A minibinder series against a Pseudomonas MarR-family regulator

The starting design was a 77-residue minibinder that rested its third and fourth helices against a mostly helical surface of the target, a MarR-family DNA-binding transcriptional regulator from Pseudomonas.

Target sequence: MNHDLTPNGTLRIPEGLNIPAQVICHATSLRRASRRICQLYDAVMAPCGLRSTQRSILMQIARHQAPTMTELATILVIDRSALAQNLKPLEREGLVSVDVDPDDKRSRLVRLTPAGIEKLLESQALWEQAQRSYETALGPELALELRTLLAQVAAADYGDDSV

Starting binder sequence: MIPELAAALLNATEKEIDEILKEFVKEYRKRNGNDVEGLLEIFLSLISYMYNDPRFSEDRRKLIRRIFAKHIADFAQ

Co-folded model of the target and the binder:
Amino acid sequence: MNHDLTPNGTLRIPEGLNIPAQVICHATSLRRASRRICQLYDAVMAPCGLRSTQRSILMQIARHQAPTMTELATILVIDRSALAQNLKPLEREGLVSVDVDPDDKRSRLVRLTPAGIEKLLESQALWEQAQRSYETALGPELALELRTLLAQVAAADYGDDSV
Amino acid sequence: MIPELAAALLNATEKEIDEILKEFVKEYRKRNGNDVEGLLEIFLSLISYMYNDPRFSEDRRKLIRRIFAKHIADFAQ
């Protein structure tokens, strides 16, 4: 092994290593795009105090009328422990409540409070501004086409249903 | 419907806003049942309309958002 560290202790890329001009790993490509778009939405929505991912969580709770933790995690395509962590600041701020399901004490129901609904309504104009900025940067046709393709990516069968 | 509902809210008192929305939600349920998502989308559209209308002050929009939130919460129950 050669000495590949810079004077600051960081690794130096070995000479001769070709780094592709574009990302070819599908997962990495999607993650970079998602992070870039979320930077835009978070910056535009900052005045209302919601991050883009938080707004998405509030919207899905509103749409599904007190989903269980398990249902909400499925809807959001994240694991239950990640959802629990994401809900903590929202619950602390009084925007959501997480309560035992009276009909099944093993389940938790997630509800929007009136304050959570009010926050979601407050975010709407800023979210639309972010939508317009995104559409202006890409053009409305490409933005729509990409959203359609991403829905297919999210819904595709990758052969992992048994896990 | 959005412009007409916004116009009705522009100079309404808090009590009048509450009464207007109560009647709107009653008619909405009669026609659409318990479709919370549809009601939410209408209120989100109305918020956007009012934000772009300079006749609605920020204080006015804040009052209306608070009353909307109450009605959506009650509807979802």

Along binder helix 3, Val36 lay against target Gln65, Glu37 and Glu41 formed salt bridges with target Arg63, and Leu40 met target Met59. Binder Leu44 and Ile47 shared target Leu121 and Gln124, while Ser48 and Tyr51 reached target Glu128 and Ala125, respectively. From helix 4, binder Arg65, Arg66, Phe68, Ala69 and Ile72 covered a stretch of the target that mixed nonpolar Ile117 and Leu121 with acidic Glu118 and Glu122.

All structures and outcomes here reflect computational predictions of the interface, and none was measured in a laboratory. Mutations were made in the binder, and each mutant was compared with the current lead, initially the starting design.

1. S48E decreased predicted affinity. Binder Ser48 had formed a hydrogen bond with target Glu128, and the mutant could not be placed reliably on the target. Glutamate probably replaced a small hydrogen-bond donor with a longer side chain that repelled its acidic neighbour.

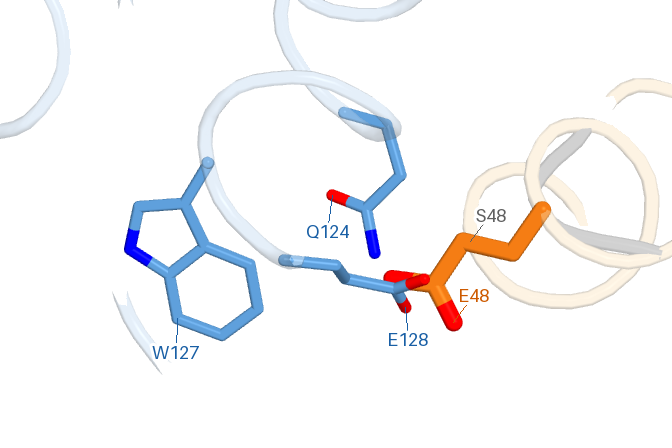
S48E overlaid on the earlier pose, with the old side chain in gray, the new one in orange and target Gln124, Trp127 and Glu128 in blue. Throughout, dashed lines are the polar contacts of just the one model drawn; a bond that most other predictions lack is treated as absent in the text.

2. A76Q was predicted to be harmless. Near the end of binder helix 4, alanine had made no persistent contact, and glutamine only grazed target Ala62 and Ile117. A salt bridge also appeared between binder Arg66 and target Glu118, but without net benefit, and the mutation was not kept.

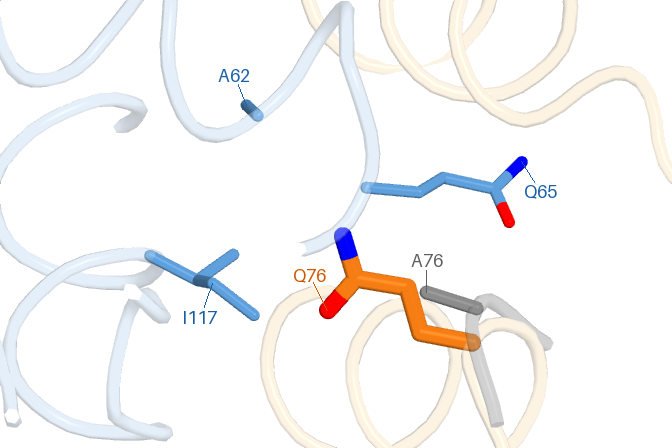
A76Q with target Ala62, Gln65 and Ile117.

3. The L40F mutant was a far poorer predicted binder. Binder Leu40 had rested against target Met59, whereas phenylalanine yielded no dependable binding geometry. Both residues are hydrophobic, suggesting that the larger, flat ring was a poor fit.

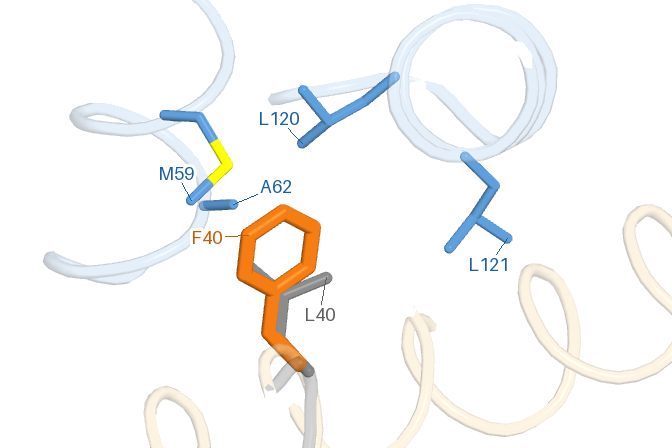
L40F overlaid on the earlier pose, with target Met59, Ala62, Leu120 and Leu121.

4. A73Y increased predicted affinity greatly, and this mutant became the current lead. On binder helix 4, alanine had scarcely reached target Pro114 and Ile117, but tyrosine packed against both. Aromatic rings pair well with proline and aliphatic side chains, so the gain plausibly came from covering this nonpolar patch.

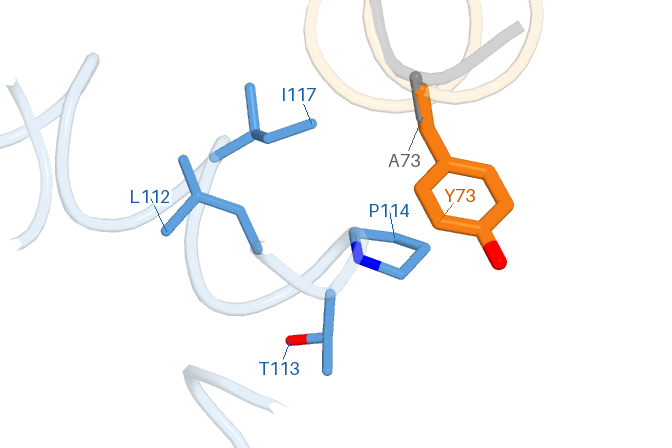
A73Y with target Leu112, Thr113, Pro114 and Ile117.

5. R65Y scored far below the current lead. Binder Arg65 had lain across target Leu121 and Glu122, and with tyrosine the binder's position became uncertain. Arginine's flexible stem and positive tip suit a nonpolar residue beside an acidic one, and a rigid ring may have been hard to accommodate in this version of the interface.

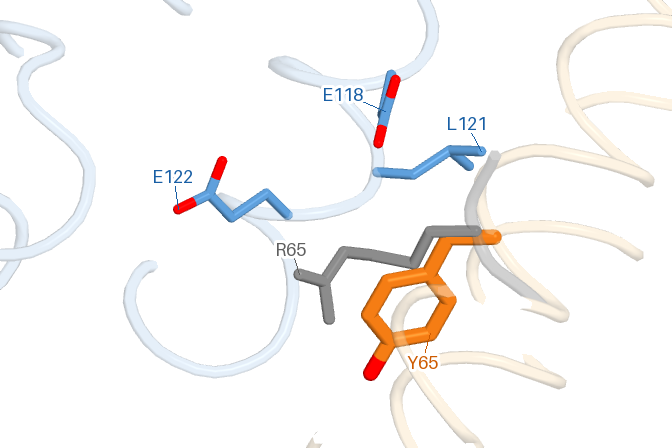
R65Y overlaid on the earlier pose, with target Glu118, Leu121 and Glu122.

6. With R66D, the design was expected to be a much weaker binder. Binder Arg66 had contacted target Glu118, and the mutant gave no convincing complex. Aspartate shortened the side chain and reversed its charge, probably setting one acid against another.

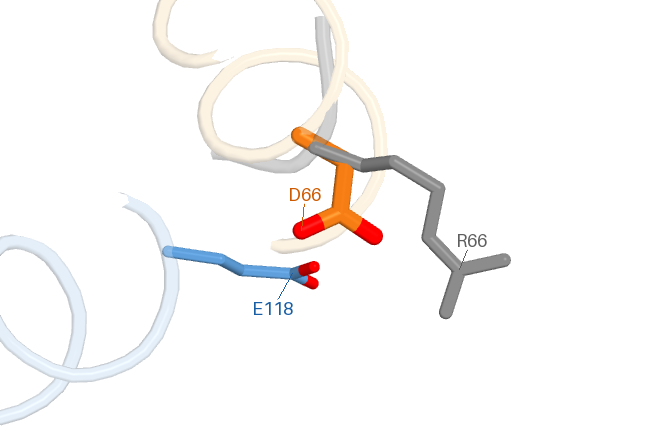
R66D overlaid on the earlier pose, with target Glu118.

7. Together, V36A and R65Y decreased predicted affinity. Binder Ala36 still met target Gln65, and Tyr65 lay against target Leu121 and Glu122 as arginine had, so the contacts did not explain the loss. The result for R65Y alone made tyrosine the likelier cause, although the penalty was smaller here.

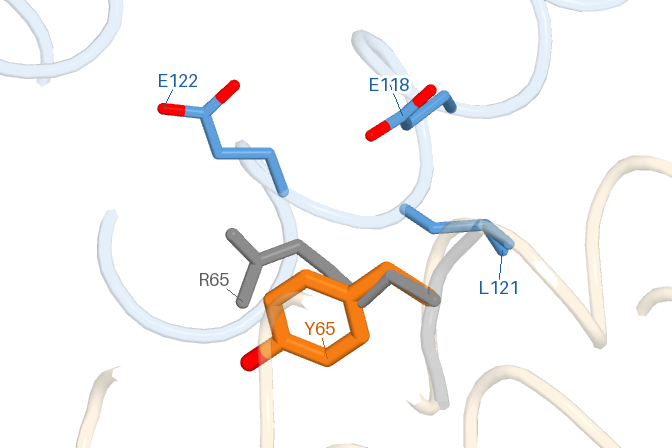
R65Y in the double mutant, with target Glu118, Leu121 and Glu122.

8. R66K left predicted affinity essentially unchanged and was not carried forward. Lysine took over the contact between binder Arg66 and target Glu118, suggesting that either long, positively charged side chain could serve.

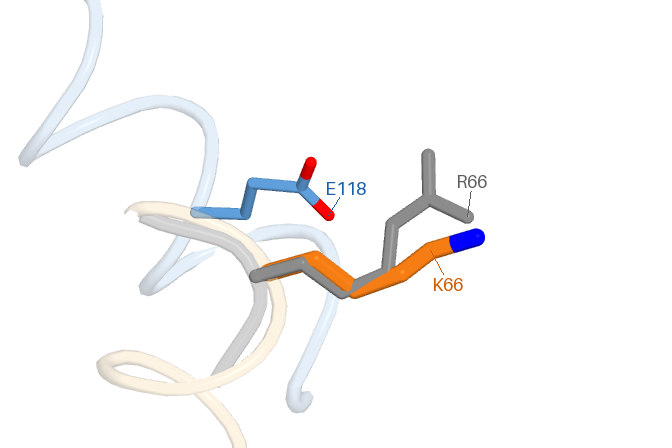
R66K with target Glu118.

9. R66N was predicted to be very harmful. With asparagine replacing the arginine that faced target Glu118, no reliable arrangement of the chains emerged. Because asparagine is neutral, repulsion alone could not account for the losses at binder position 66. Positive charge, reach or both appeared to matter.

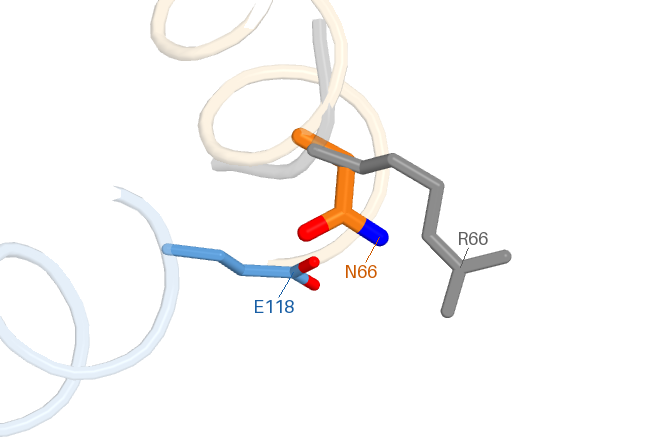
R66N overlaid on the earlier pose, with target Glu118.

10. The mutant carrying N34V and R66K scored about level with the current lead, which was retained. At binder loop position 34, valine only brushed target Gln65, as asparagine had, and binder Lys66 again met target Glu118. The loop residue was probably too peripheral for its polarity to count.

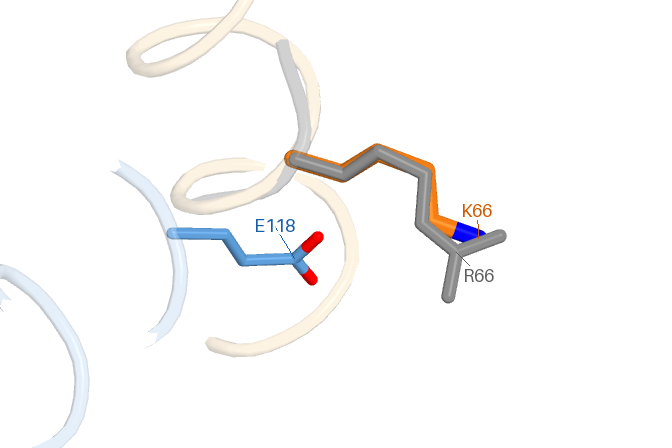
R66K in the double mutant, with target Glu118.

11. E37Q gave a better predicted binder, which became the current lead and also carried A73Y. Binder Gln37 stayed against target Arg63 but lacked the salt bridge that glutamate had made. The contacts therefore did not explain the gain. One possibility is that a neutral amide cost less to remove from water, since an ion pair does not always repay the desolvation of its charges.

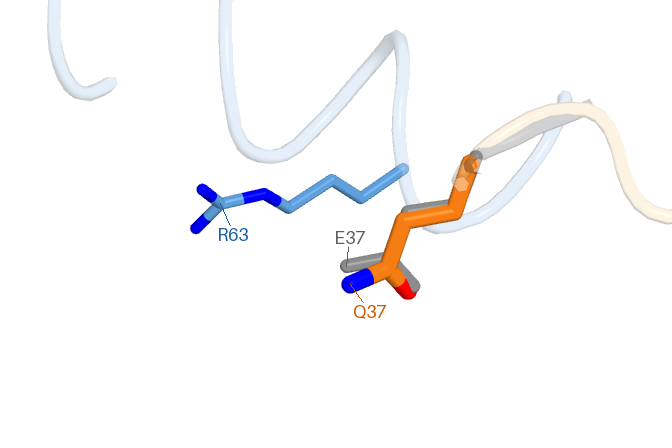
E37Q with target Arg63.

12. Combining L44Y with I47V decreased predicted affinity sharply. Binder Leu44 had contacted target Met59, Leu121 and Gln124, with binder Ile47 sharing the latter two, and the mutant had no well-defined placement. Crowding by tyrosine at the centre of the interface was a plausible cause, but neither mutation was tested alone.

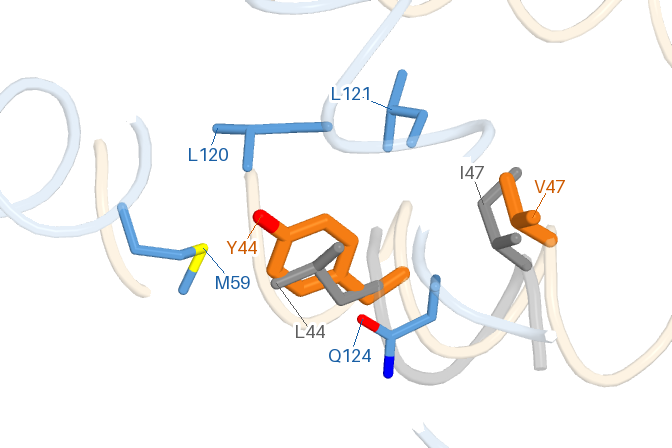
L44Y and I47V with target Met59, Leu120, Leu121 and Gln124.

13. R66K, now in the presence of E37Q, was again predicted to be harmless. Like arginine, the binder's lysine rested against target Glu118, consistent with a preference for a long basic residue. The current lead kept arginine.

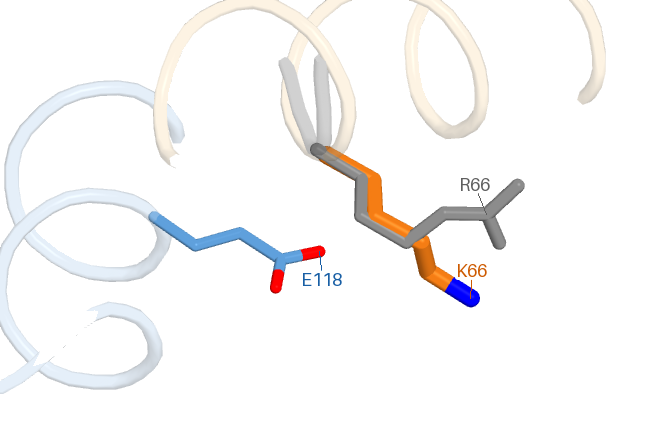
R66K beside target Glu118.

14. The Y73K mutant was expected to be a far weaker binder. Binder Tyr73 had covered target Pro114 and Ile117, whereas lysine retained only the proline contact. Together with the alanine comparison, this suggested that length was insufficient and that the patch favored a broad ring.

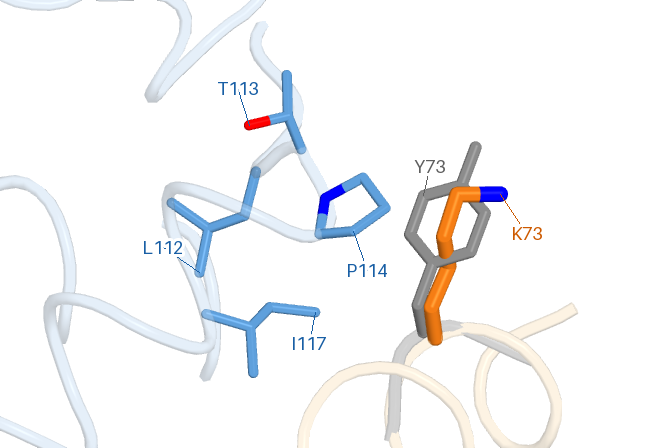
Y73K with target Leu112, Thr113, Pro114 and Ile117.

15. F43G and I47A together increased predicted affinity greatly, and both entered the current lead. Binder Phe43 had made no lasting target contact, and glycine there just skimmed target Leu121. Binder Ala47 kept isoleucine's contact with target Leu121 but not with Gln124. Elsewhere, binder Leu44 gained target Leu120, binder Ser48 gained target Ala125, and binder Arg66 formed a salt bridge with target Glu118, while binder Phe68 and Ile72 lost contact with target Leu121. Removing bulk from helix 3 may have let the helices settle differently against the target, although the effect could not be assigned to either mutation.

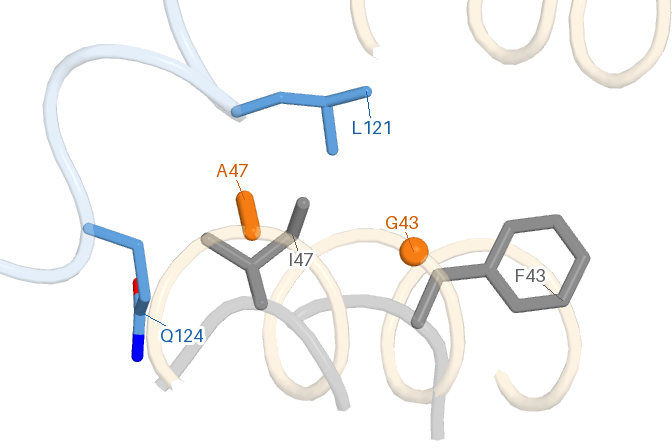
I47A and F43G with target Leu121 and Gln124.

16. V36H made no appreciable difference to predicted affinity and was not adopted. Histidine lay against target Gln65 just as binder Val36 had, suggesting that this edge of the interface had room for a larger, more polar residue.

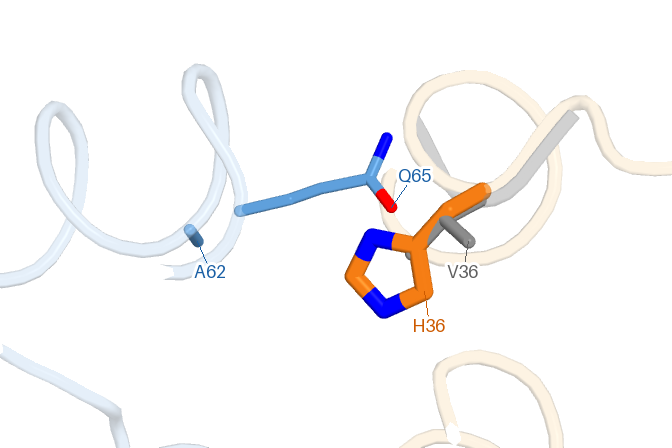
V36H with target Ala62 and Gln65.

17. R65Y, on the background that now included E37Q, F43G and I47A, scored on a par with the current lead and was not kept. Tyrosine preserved arginine's contacts with target Leu121 and Glu122, although binder Ser48 lost target Ala125. The contrast with mutants 5 and 7 indicated a dependence on context, perhaps because the rearranged packing around target Leu121 could accept a ring.

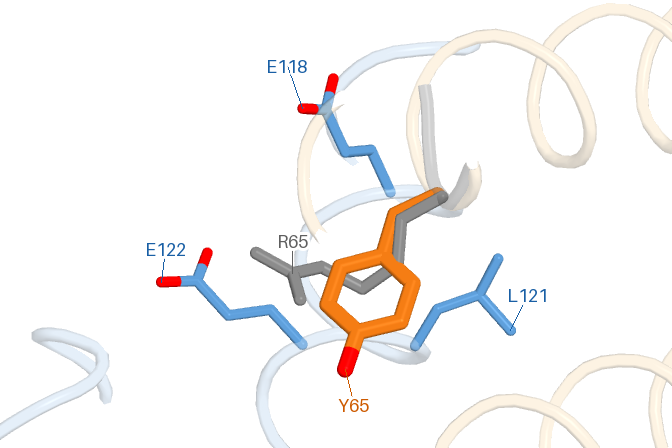
R65Y with target Glu118, Leu121 and Glu122.

18. V36A was predicted to be neither helpful nor harmful, and valine was retained. Shortening this binder side chain left only a glancing contact with target Gln65, which implied that packing there contributed little.

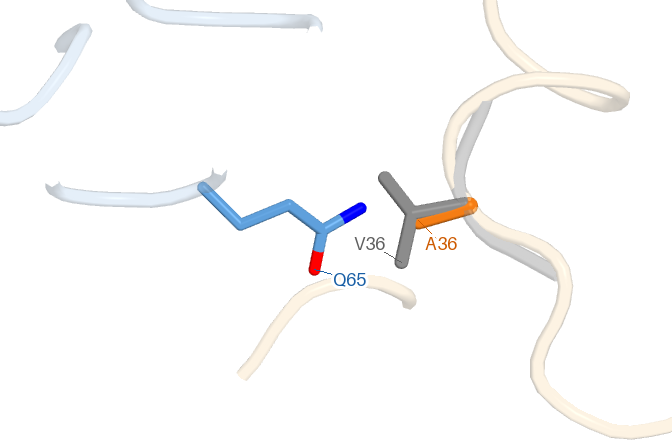
V36A with target Gln65.

19. Pairing V36N with A47Y produced a much poorer predicted binder. Binder Asn36 made only marginal contact with target Gln65, where valine had packed, and binder Tyr47 met target Leu121 as alanine had. The contacts gained by binder Leu44, Ser48 and Arg66 in mutant 15 all disappeared, and new salt bridges from binder Arg65 to target Glu118 and Glu122 did not compensate. Since position 36 had tolerated other residues, renewed bulk at position 47 was the likelier cause, though it was not isolated.

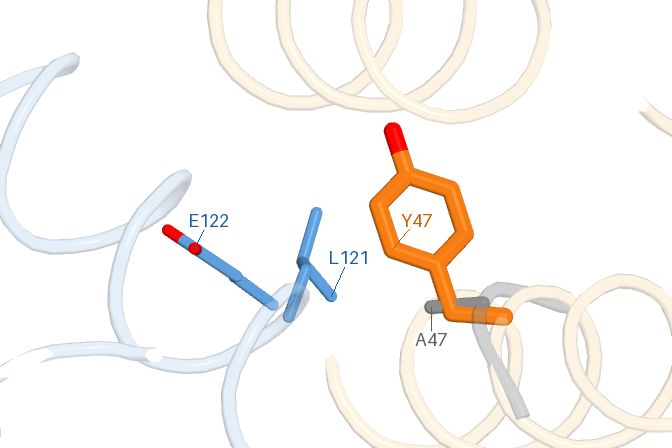
A47Y in the double mutant, with target Leu121 and Glu122.

The best design overall was mutant 15, which carried E37Q, F43G, I47A and A73Y. It scored far above the starting design, and its interface was predicted with confidence.

Final binder sequence: MIPELAAALLNATEKEIDEILKEFVKEYRKRNGNDVQGLLEIGLSLASYMYNDPRFSEDRRKLIRRIFAKHIYDFAQ

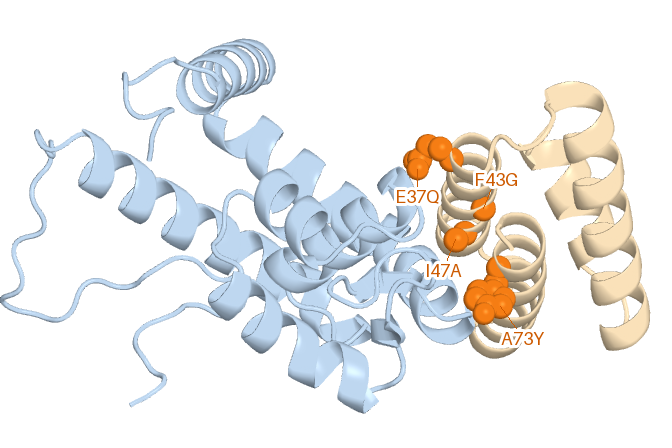
The final complex, with the target in pale blue, the binder in pale orange and the side chains that differ from the start as orange spheres.

The predictions favored a binder that covered the target's nonpolar surface from Pro114 and Ile117 to Leu121 while complementing the nearby acids. On binder helix 4, this meant an aromatic ring at position 73 and arginine or lysine at position 66, opposite target Glu118. Binder Ala69 and Ile72 also covered target Ile117 but were never varied, and arginine was the more dependable choice at position 65. On helix 3, the favored arrangement placed Leu44 at the centre, flanked by small residues at positions 43 and 47 in combination. Binder Ser48 hydrogen-bonded to target Glu128, binder Tyr51 rested on target Ala125, and neutral glutamine at position 37 faced target Arg63. Binder positions 34, 36 and 76 accepted changes without benefit.

The predictions disfavored glutamate at binder position 48, short acidic or neutral residues at 66, and alanine or lysine at 73. They also argued against new aromatic bulk at position 40, even though Leu40 was not among the final packing contacts, and probably at positions 44 and 47, where the evidence came only from double mutants.